Biochemist: The target is a barstar family protein from Rhizobium smilacinae: MLLQDLVNSSGSPFIVQCESGGVSLQKRLQLLGVTAYIVDIGLSRTKYDLFETFRAAMRMPYREIANWDALDEALADLSWLRPNAINIVLAGAAAFSRRDQLSFRALLTLLNVAGEEWARPVTDGEWWDRNAIPFHVYIEREATECLPFAIPALLD

The starting binder is a nanobody, numbered sequentially along its chain: QVQLQESGGGLVQAGGSLRLSCATSTHRLSRYYMAWFRQAPGKEREFVAVLNGSDGSTDYANSVKNRFTISRDNAKNTVYLQMNSLKPEDTAVYYCAAKNLDFADDLGEDYSNWGQGTQVTVSS

Here is the predicted structure of the unmutated complex.
Amino acid sequence: MLLQDLVNSSGSPFIVQCESGGVSLQKRLQLLGVTAYIVDIGLSRTKYDLFETFRAAMRMPYREIANWDALDEALADLSWLRPNAINIVLAGAAAFSRRDQLSFRALLTLLNVAGEEWARPVTDGEWWDRNAIPFHVYIEREATECLPFAIPALLD
Amino acid sequence: QVQLQESGGGLVQAGGSLRLSCATSTHRLSRYYMAWFRQAPGKEREFVAVLNGSDGSTDYANSVKNRFTISRDNAKNTVYLQMNSLKPEDTAVYYCAAKNLDFADDLGEDYSNWGQGTQVTVSS
């Protein structure tokens, strides 16, 4: 799938692998007029370091993210960013996955669930209603080598 | 974090009724199992009732079946426990708890979000 088609898709896939990561991918997204959040987990050692890295990178307005449920709630909210599309570049993922593969797989599960939720409109009839929003996470190819499932590749 | 705050506890005579409320910080009750637990003095915390936020199904401890009803109001982000035909043995601190439906079992997490509790005392 081409990057320009992916960023406008509100459906799956929500997580893709790419050869170019970090700054190069961020620049490509900027040229498409899309804001991307670089979440660099390369120096994170534990799940708590992951939570803080997400909190900081996405400017989450909480004193801390203490558990997976808290991260899930924050990723489902994002009202402080007022997003039209959500793009997360998950940098340093290969290094983190070698240190704590269980937390890395848990993170990918949570991110995929977040993408599924953003793909569905909220129609409660309340002030928090919203349309479906494209949600995409970009990881380096090397981070996918030990996963028990395939991650779709981004085409150049 | 999902924040949970119980209210509605108090002193009531046997045979009476109370309704407990659990105010939540989330608009996404449909993503959670919402449960009530209780702890009597000198006893272990025990399950009372659970509501599956996705499909609305409920389940109850045998000791409270047909007397207690768990329900929710999504517009108010609140879960309720209606307690009827109260007995002295229902005297306990009642806790609200929440657990994510979609990934909590996959992540090996148990109930990780708890309120502070509300005291219910049933006098004879």

Where do they meet?

Structural biologist: On a largely helical surface, where the target's acidic Asp69, Asp72, Glu73 and Glu117 lie beside its hydrophobic Trp68, Ala106, Leu110 and Val113. The nanobody mainly uses CDR1 and CDR3. All structures and binding outcomes here come from computation, not measurement.

Biochemist: With that design as the template, what does R28P/F103W/L107F/N113P do?

Structural biologist: Predicted affinity falls sharply, with no reliable pose. The binder's Arg28 formed salt bridges with target Asp72, Glu73 and Glu117, and its Asn113 hydrogen-bonded to Asp69; proline probably replaces neither. The larger rings at 103 and 107 may also crowd target Trp68.

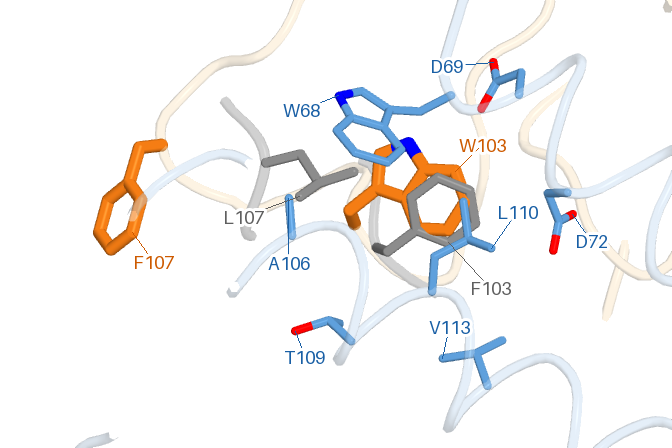
F103W and L107F overlaid on the template pose near target Trp68, Ala106 and Leu110, with old side chains gray, new ones orange and target residues blue. Throughout, dashed lines are the polar contacts of just the one model drawn; the text goes by what most predictions agree on, which may be fewer bonds.

Biochemist: And R28K/D102Y/L107I/S112Y?

Structural biologist: Predicted binding is reduced, and the placement is uncertain. Lysine keeps the charge at binder position 28 but may not span three carboxylates as arginine's broad guanidinium does. Replacing Ser112, which hydrogen-bonded to target Asp69, could also contribute.

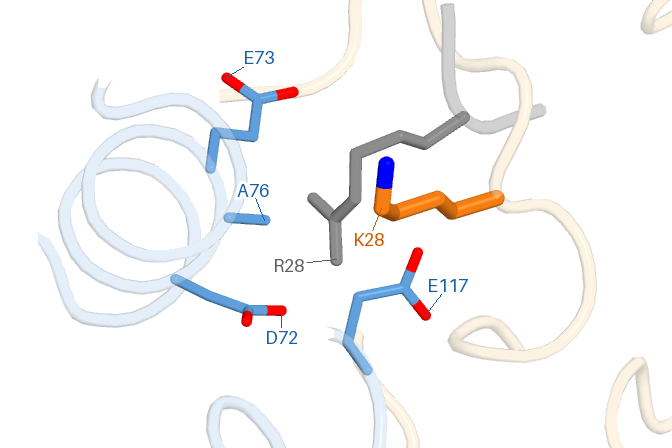
R28K near target Asp72, Glu73 and Glu117.

Biochemist: What about R31I/Y32N/N100D?

Structural biologist: It is predicted to bind far more weakly, without a dependable pose. The binder gives up Arg31's salt bridge to target Glu117 and Tyr32's ring against Glu73. Its Asn100 hydrogen-bonded to target Asp72, which would probably repel an aspartate.

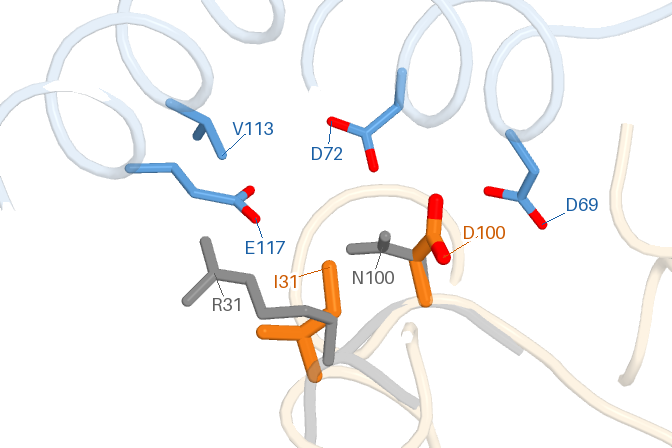
N100D and R31I overlaid on the template pose near target Asp72 and Glu117.

Biochemist: How does H27I/N100Y/E109D fare?

Structural biologist: Predicted affinity drops steeply, and no clear pose emerges. The binder's His27 rested on target Trp128, while Glu109 only grazed Trp68. Tyrosine may be too bulky to take over Asn100's hydrogen bond to target Asp72.

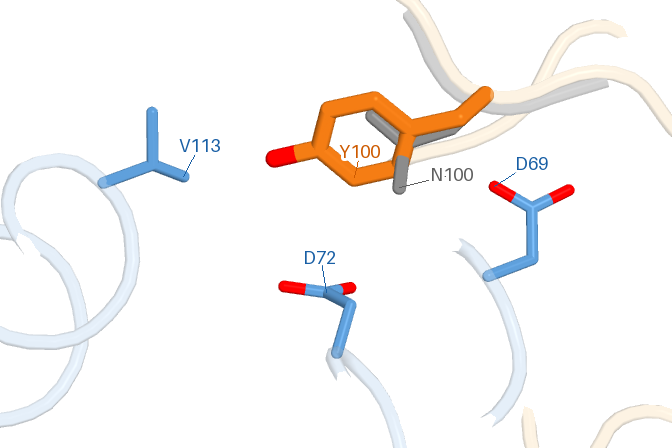
N100Y overlaid on the template pose near target Asp69 and Asp72.

Biochemist: And Y32R/L101I/E109D/S112D?

Structural biologist: Predicted affinity rises, and this mutant becomes the template. Where the binder's Tyr32 hydrogen-bonded to target Glu73, Arg32 forms salt bridges with both Asp69 and Glu73, and Asn100 gains a hydrogen bond to Asp69. Binder Ile101 and Asp109 make no lasting contact, and Asp112 trades serine's hydrogen bond for an awkward position against the like-charged Asp69. The added salt bridges are a plausible explanation, though no mutation is isolated.

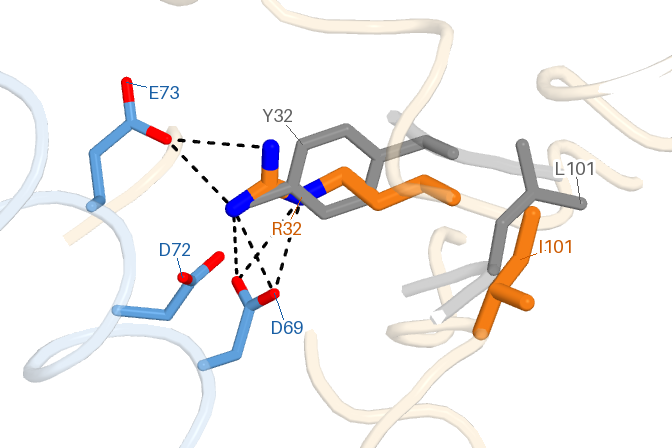
Y32R and L101I with target Asp69, Asp72 and Glu73.

Biochemist: What happens with R32Y/N100H/D109E/D112T?

Structural biologist: Predicted binding is greatly reduced. The binder's Tyr32 offers one hydrogen bond to target Glu73 in place of two salt bridges, and His100 holds Asp72 but loses Asp69. Binder Thr112 hydrogen-bonds to Asp69 and removes the charge conflict, apparently without compensating.

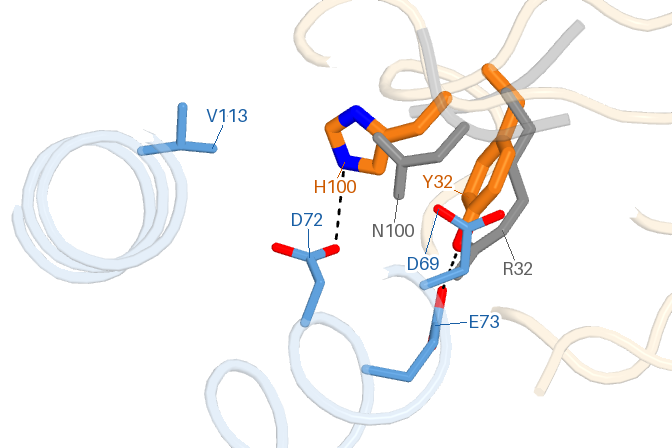
N100H and R32Y near target Asp69, Asp72 and Glu73.

Biochemist: And R28N/R32D/D106N/D112V?

Structural biologist: The combination is predicted to be strongly deleterious, with no trustworthy pose. Two binder arginines leave the acidic patch, one replaced by a probably repulsive aspartate. Neutralizing binder Asp106 also removes its salt bridge to target Lys47.

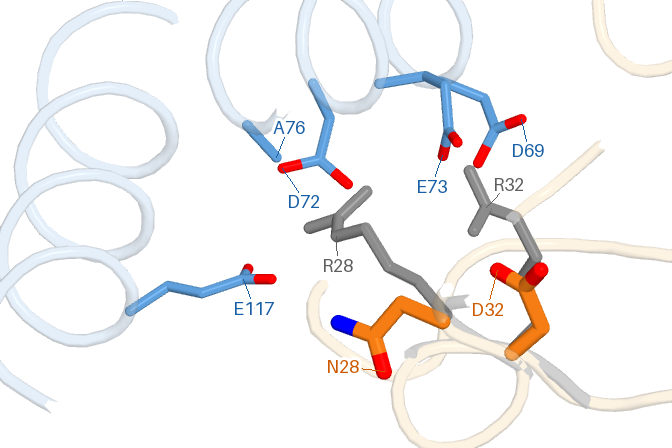
R28N and R32D overlaid on the template pose near target Asp69, Asp72, Glu73 and Glu117.

Biochemist: What does R31F/D102P/D112E/N113Q give?

Structural biologist: A large fall in predicted affinity and an uncertain placement. The binder's Arg31 and Asp102 only brush the target in this template, so their contacts explain little. Proline might distort CDR3, or glutamine might miss Asn113's hydrogen bond to target Asp69.

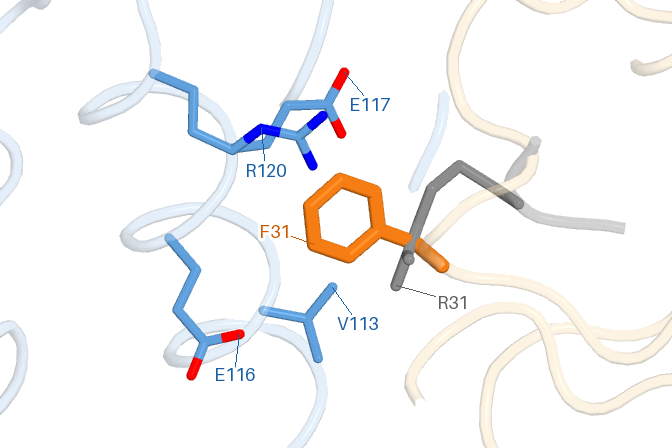
R31F near target Val113, Glu117 and Arg120.

Biochemist: How about S30N/K99L/D102L?

Structural biologist: This mutant is predicted to bind more tightly and takes over as the template. The binder's Asp102 hardly reached target Val113, whereas Leu102 packs against Thr109, Leu110 and Val113. A hydrophobic side chain probably suits that surface better than a carboxylate, which prefers water. Binder positions 30 and 99 stay clear of the target, though they could contribute indirectly.

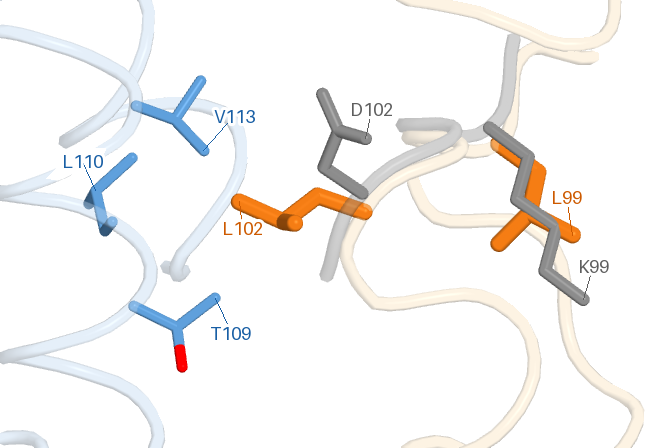
D102L and K99L with target Thr109, Leu110 and Val113.

Biochemist: And S54N/D55S/A104P/L107G?

Structural biologist: Predicted binding is improved, making this the new template. None of the new residues holds a contact, and the binder's Leu107 had only skimmed target Trp68. However, binder Asp106 now packs against Trp68 and hydrogen-bonds to its backbone, alongside a salt bridge to Lys47. Rigid proline and flexible glycine may let CDR3 settle differently.

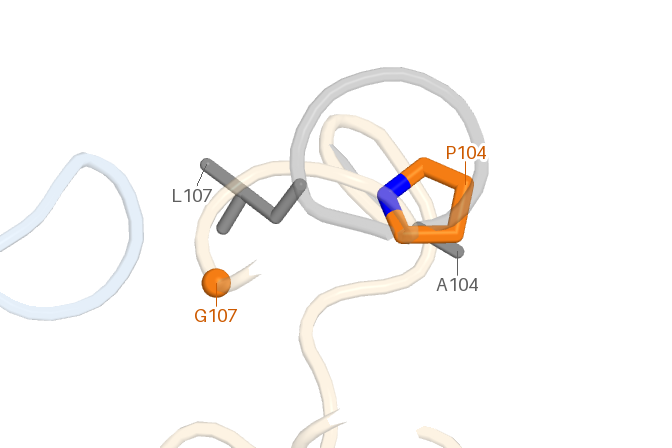
L107G and A104P, with the old binder overlaid on the new pose and no target residue near enough to draw.

Biochemist: What about R32Y/S55D/G107D/D112S?

Structural biologist: Predicted affinity falls a long way. The binder's Tyr32 hydrogen-bonds to target Asp69 and Glu73 but lacks arginine's charge. Binder positions 55, 107 and 112 make no steady contact, and Asp106 loses its hydrogen bond to the backbone of target Trp68. Both losses may matter.

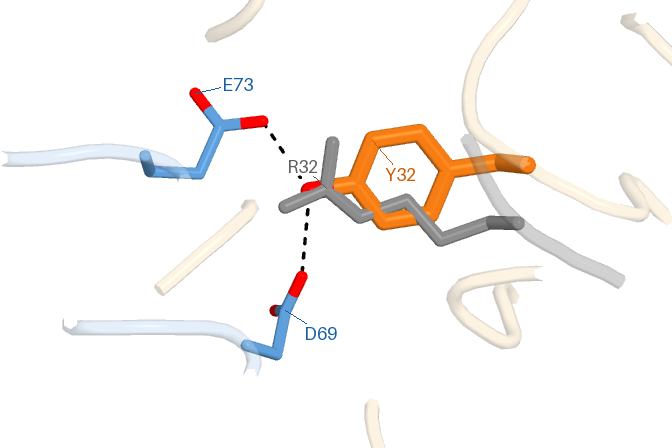
R32Y beside target Asp69 and Glu73.

Biochemist: And R28N/F103E/D106L/D112E?

Structural biologist: It is predicted to bind much more weakly, and the pose is unresolved. The binder loses Arg28's three salt bridges and Asp106's polar contacts. Glutamate also brings charge where Phe103 lay against target Trp68, Ala106 and Leu110, probably a poor exchange.

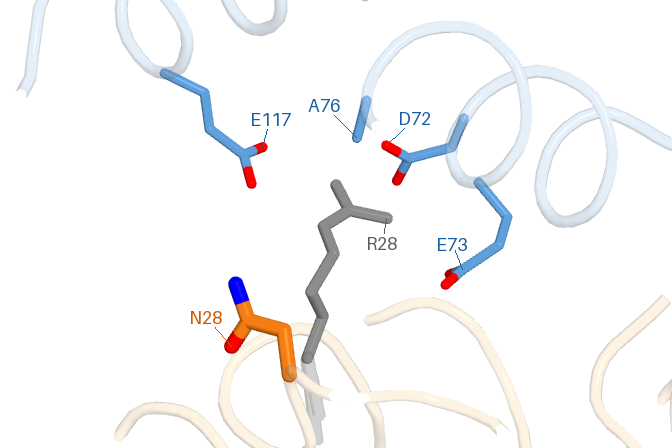
R28N overlaid on the template pose near target Asp72, Glu73 and Glu117.

Biochemist: How does T26R/R31A/L102F/F103Y do?

Structural biologist: Predicted binding is sharply reduced, with no convincing pose. In this template the binder's Thr26 hydrogen-bonds to target Glu73, and Arg31 pairs with Asp72 and Glu117, which alanine cannot do. A ring at 102 and an added hydroxyl at 103 may also fit the hydrophobic patch poorly.

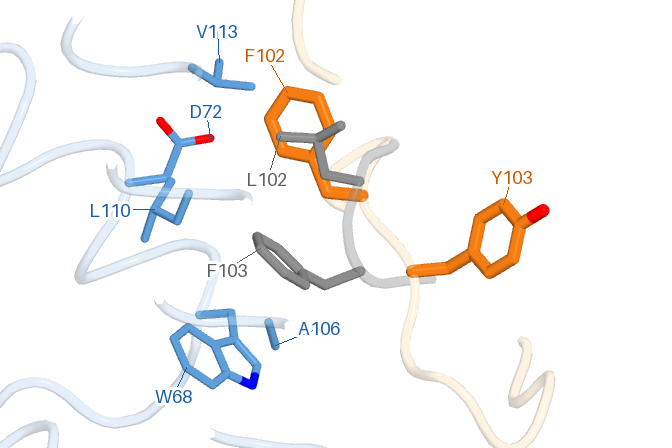
F103Y and L102F overlaid on the template pose near target Trp68, Leu110 and Val113.

Biochemist: And R32Y/L102A/D112W?

Structural biologist: Together they are predicted to be highly deleterious, and the placement is unreliable. The binder's Arg32 salt bridges go, alanine probably falls short of target Val113, and tryptophan adds bulk beside Asp69.

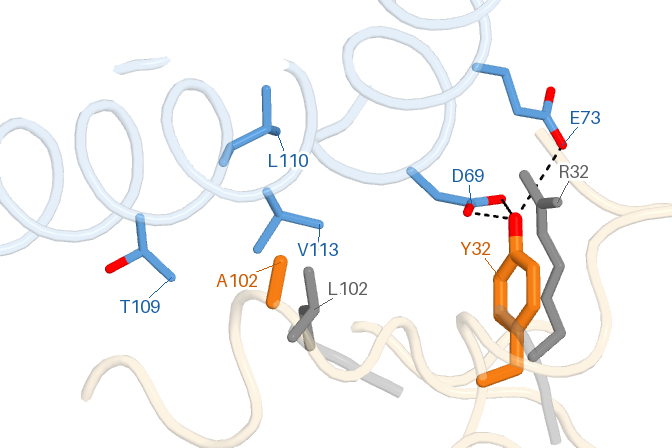
R32Y and L102A near target Asp69, Glu73 and Val113.

Biochemist: What does T26H/R31L/R32N/D112R do?

Structural biologist: Predicted affinity falls steeply, without a settled pose. The binder's Arg31 and Arg32 together engaged all four acidic target residues. An arginine at 112 could in principle pair with target Asp69, but seems unable to offset their removal.

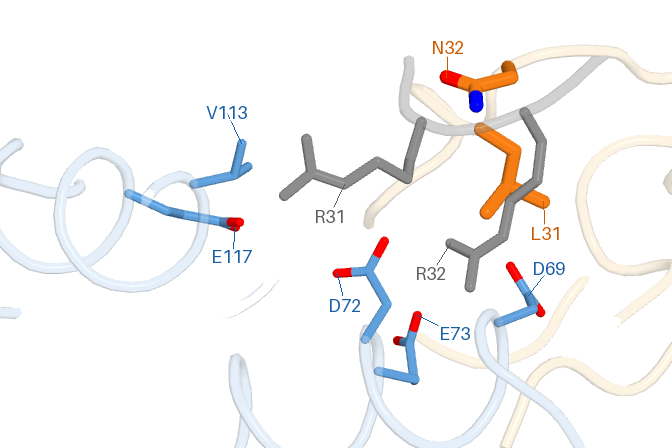
R31L and R32N overlaid on the template pose near target Asp69, Asp72, Glu73 and Glu117.

Biochemist: Which design comes out best overall?

Structural biologist: The one combining Y32R/L101I/E109D/S112D, S30N/K99L/D102L and S54N/D55S/A104P/L107G. It has a confidently modelled interface and is predicted to bind far more tightly than the start: QVQLQESGGGLVQAGGSLRLSCATSTHRLNRRYMAWFRQAPGKEREFVAVLNGNSGSTDYANSVKNRFTISRDNAKNTVYLQMNSLKPEDTAVYYCAALNILFPDDGGDDYDNWGQGTQVTVSS

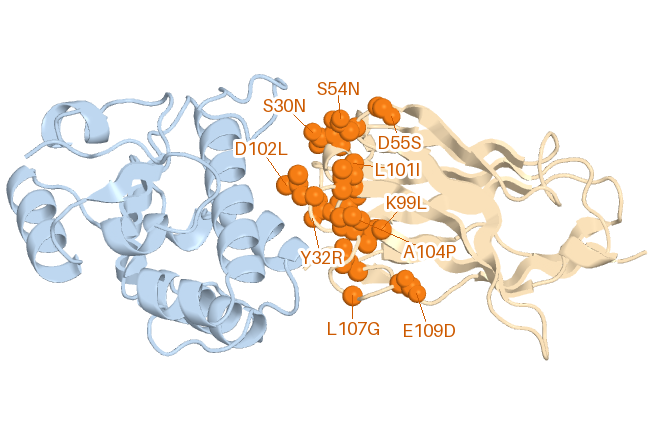
The whole final complex, with the target pale blue, the binder pale orange and side chains that differ from the start as orange spheres.

Biochemist: So what does this target want from a binder?

Structural biologist: The predictions favor arginines at binder positions 28, 31 and 32, facing target Asp69, Asp72, Glu73 and Glu117, supported by small hydrogen-bonding side chains: Thr26, Asn100 and Asn113. They favor hydrophobic Leu102 and Phe103 against target Trp68, Ala106, Leu110 and Val113, and an aspartate at binder position 106 for target Lys47 and the Trp68 backbone. Binder Asp112 is carried along despite its like-charged neighbor, with no demonstrated benefit of its own.

They argue against removing those arginines, adding acids at binder positions 32 or 100, enlarging Asn100, or making Phe103 polar. Since every mutant combines several mutations, these preferences are inferred from the pattern rather than established residue by residue.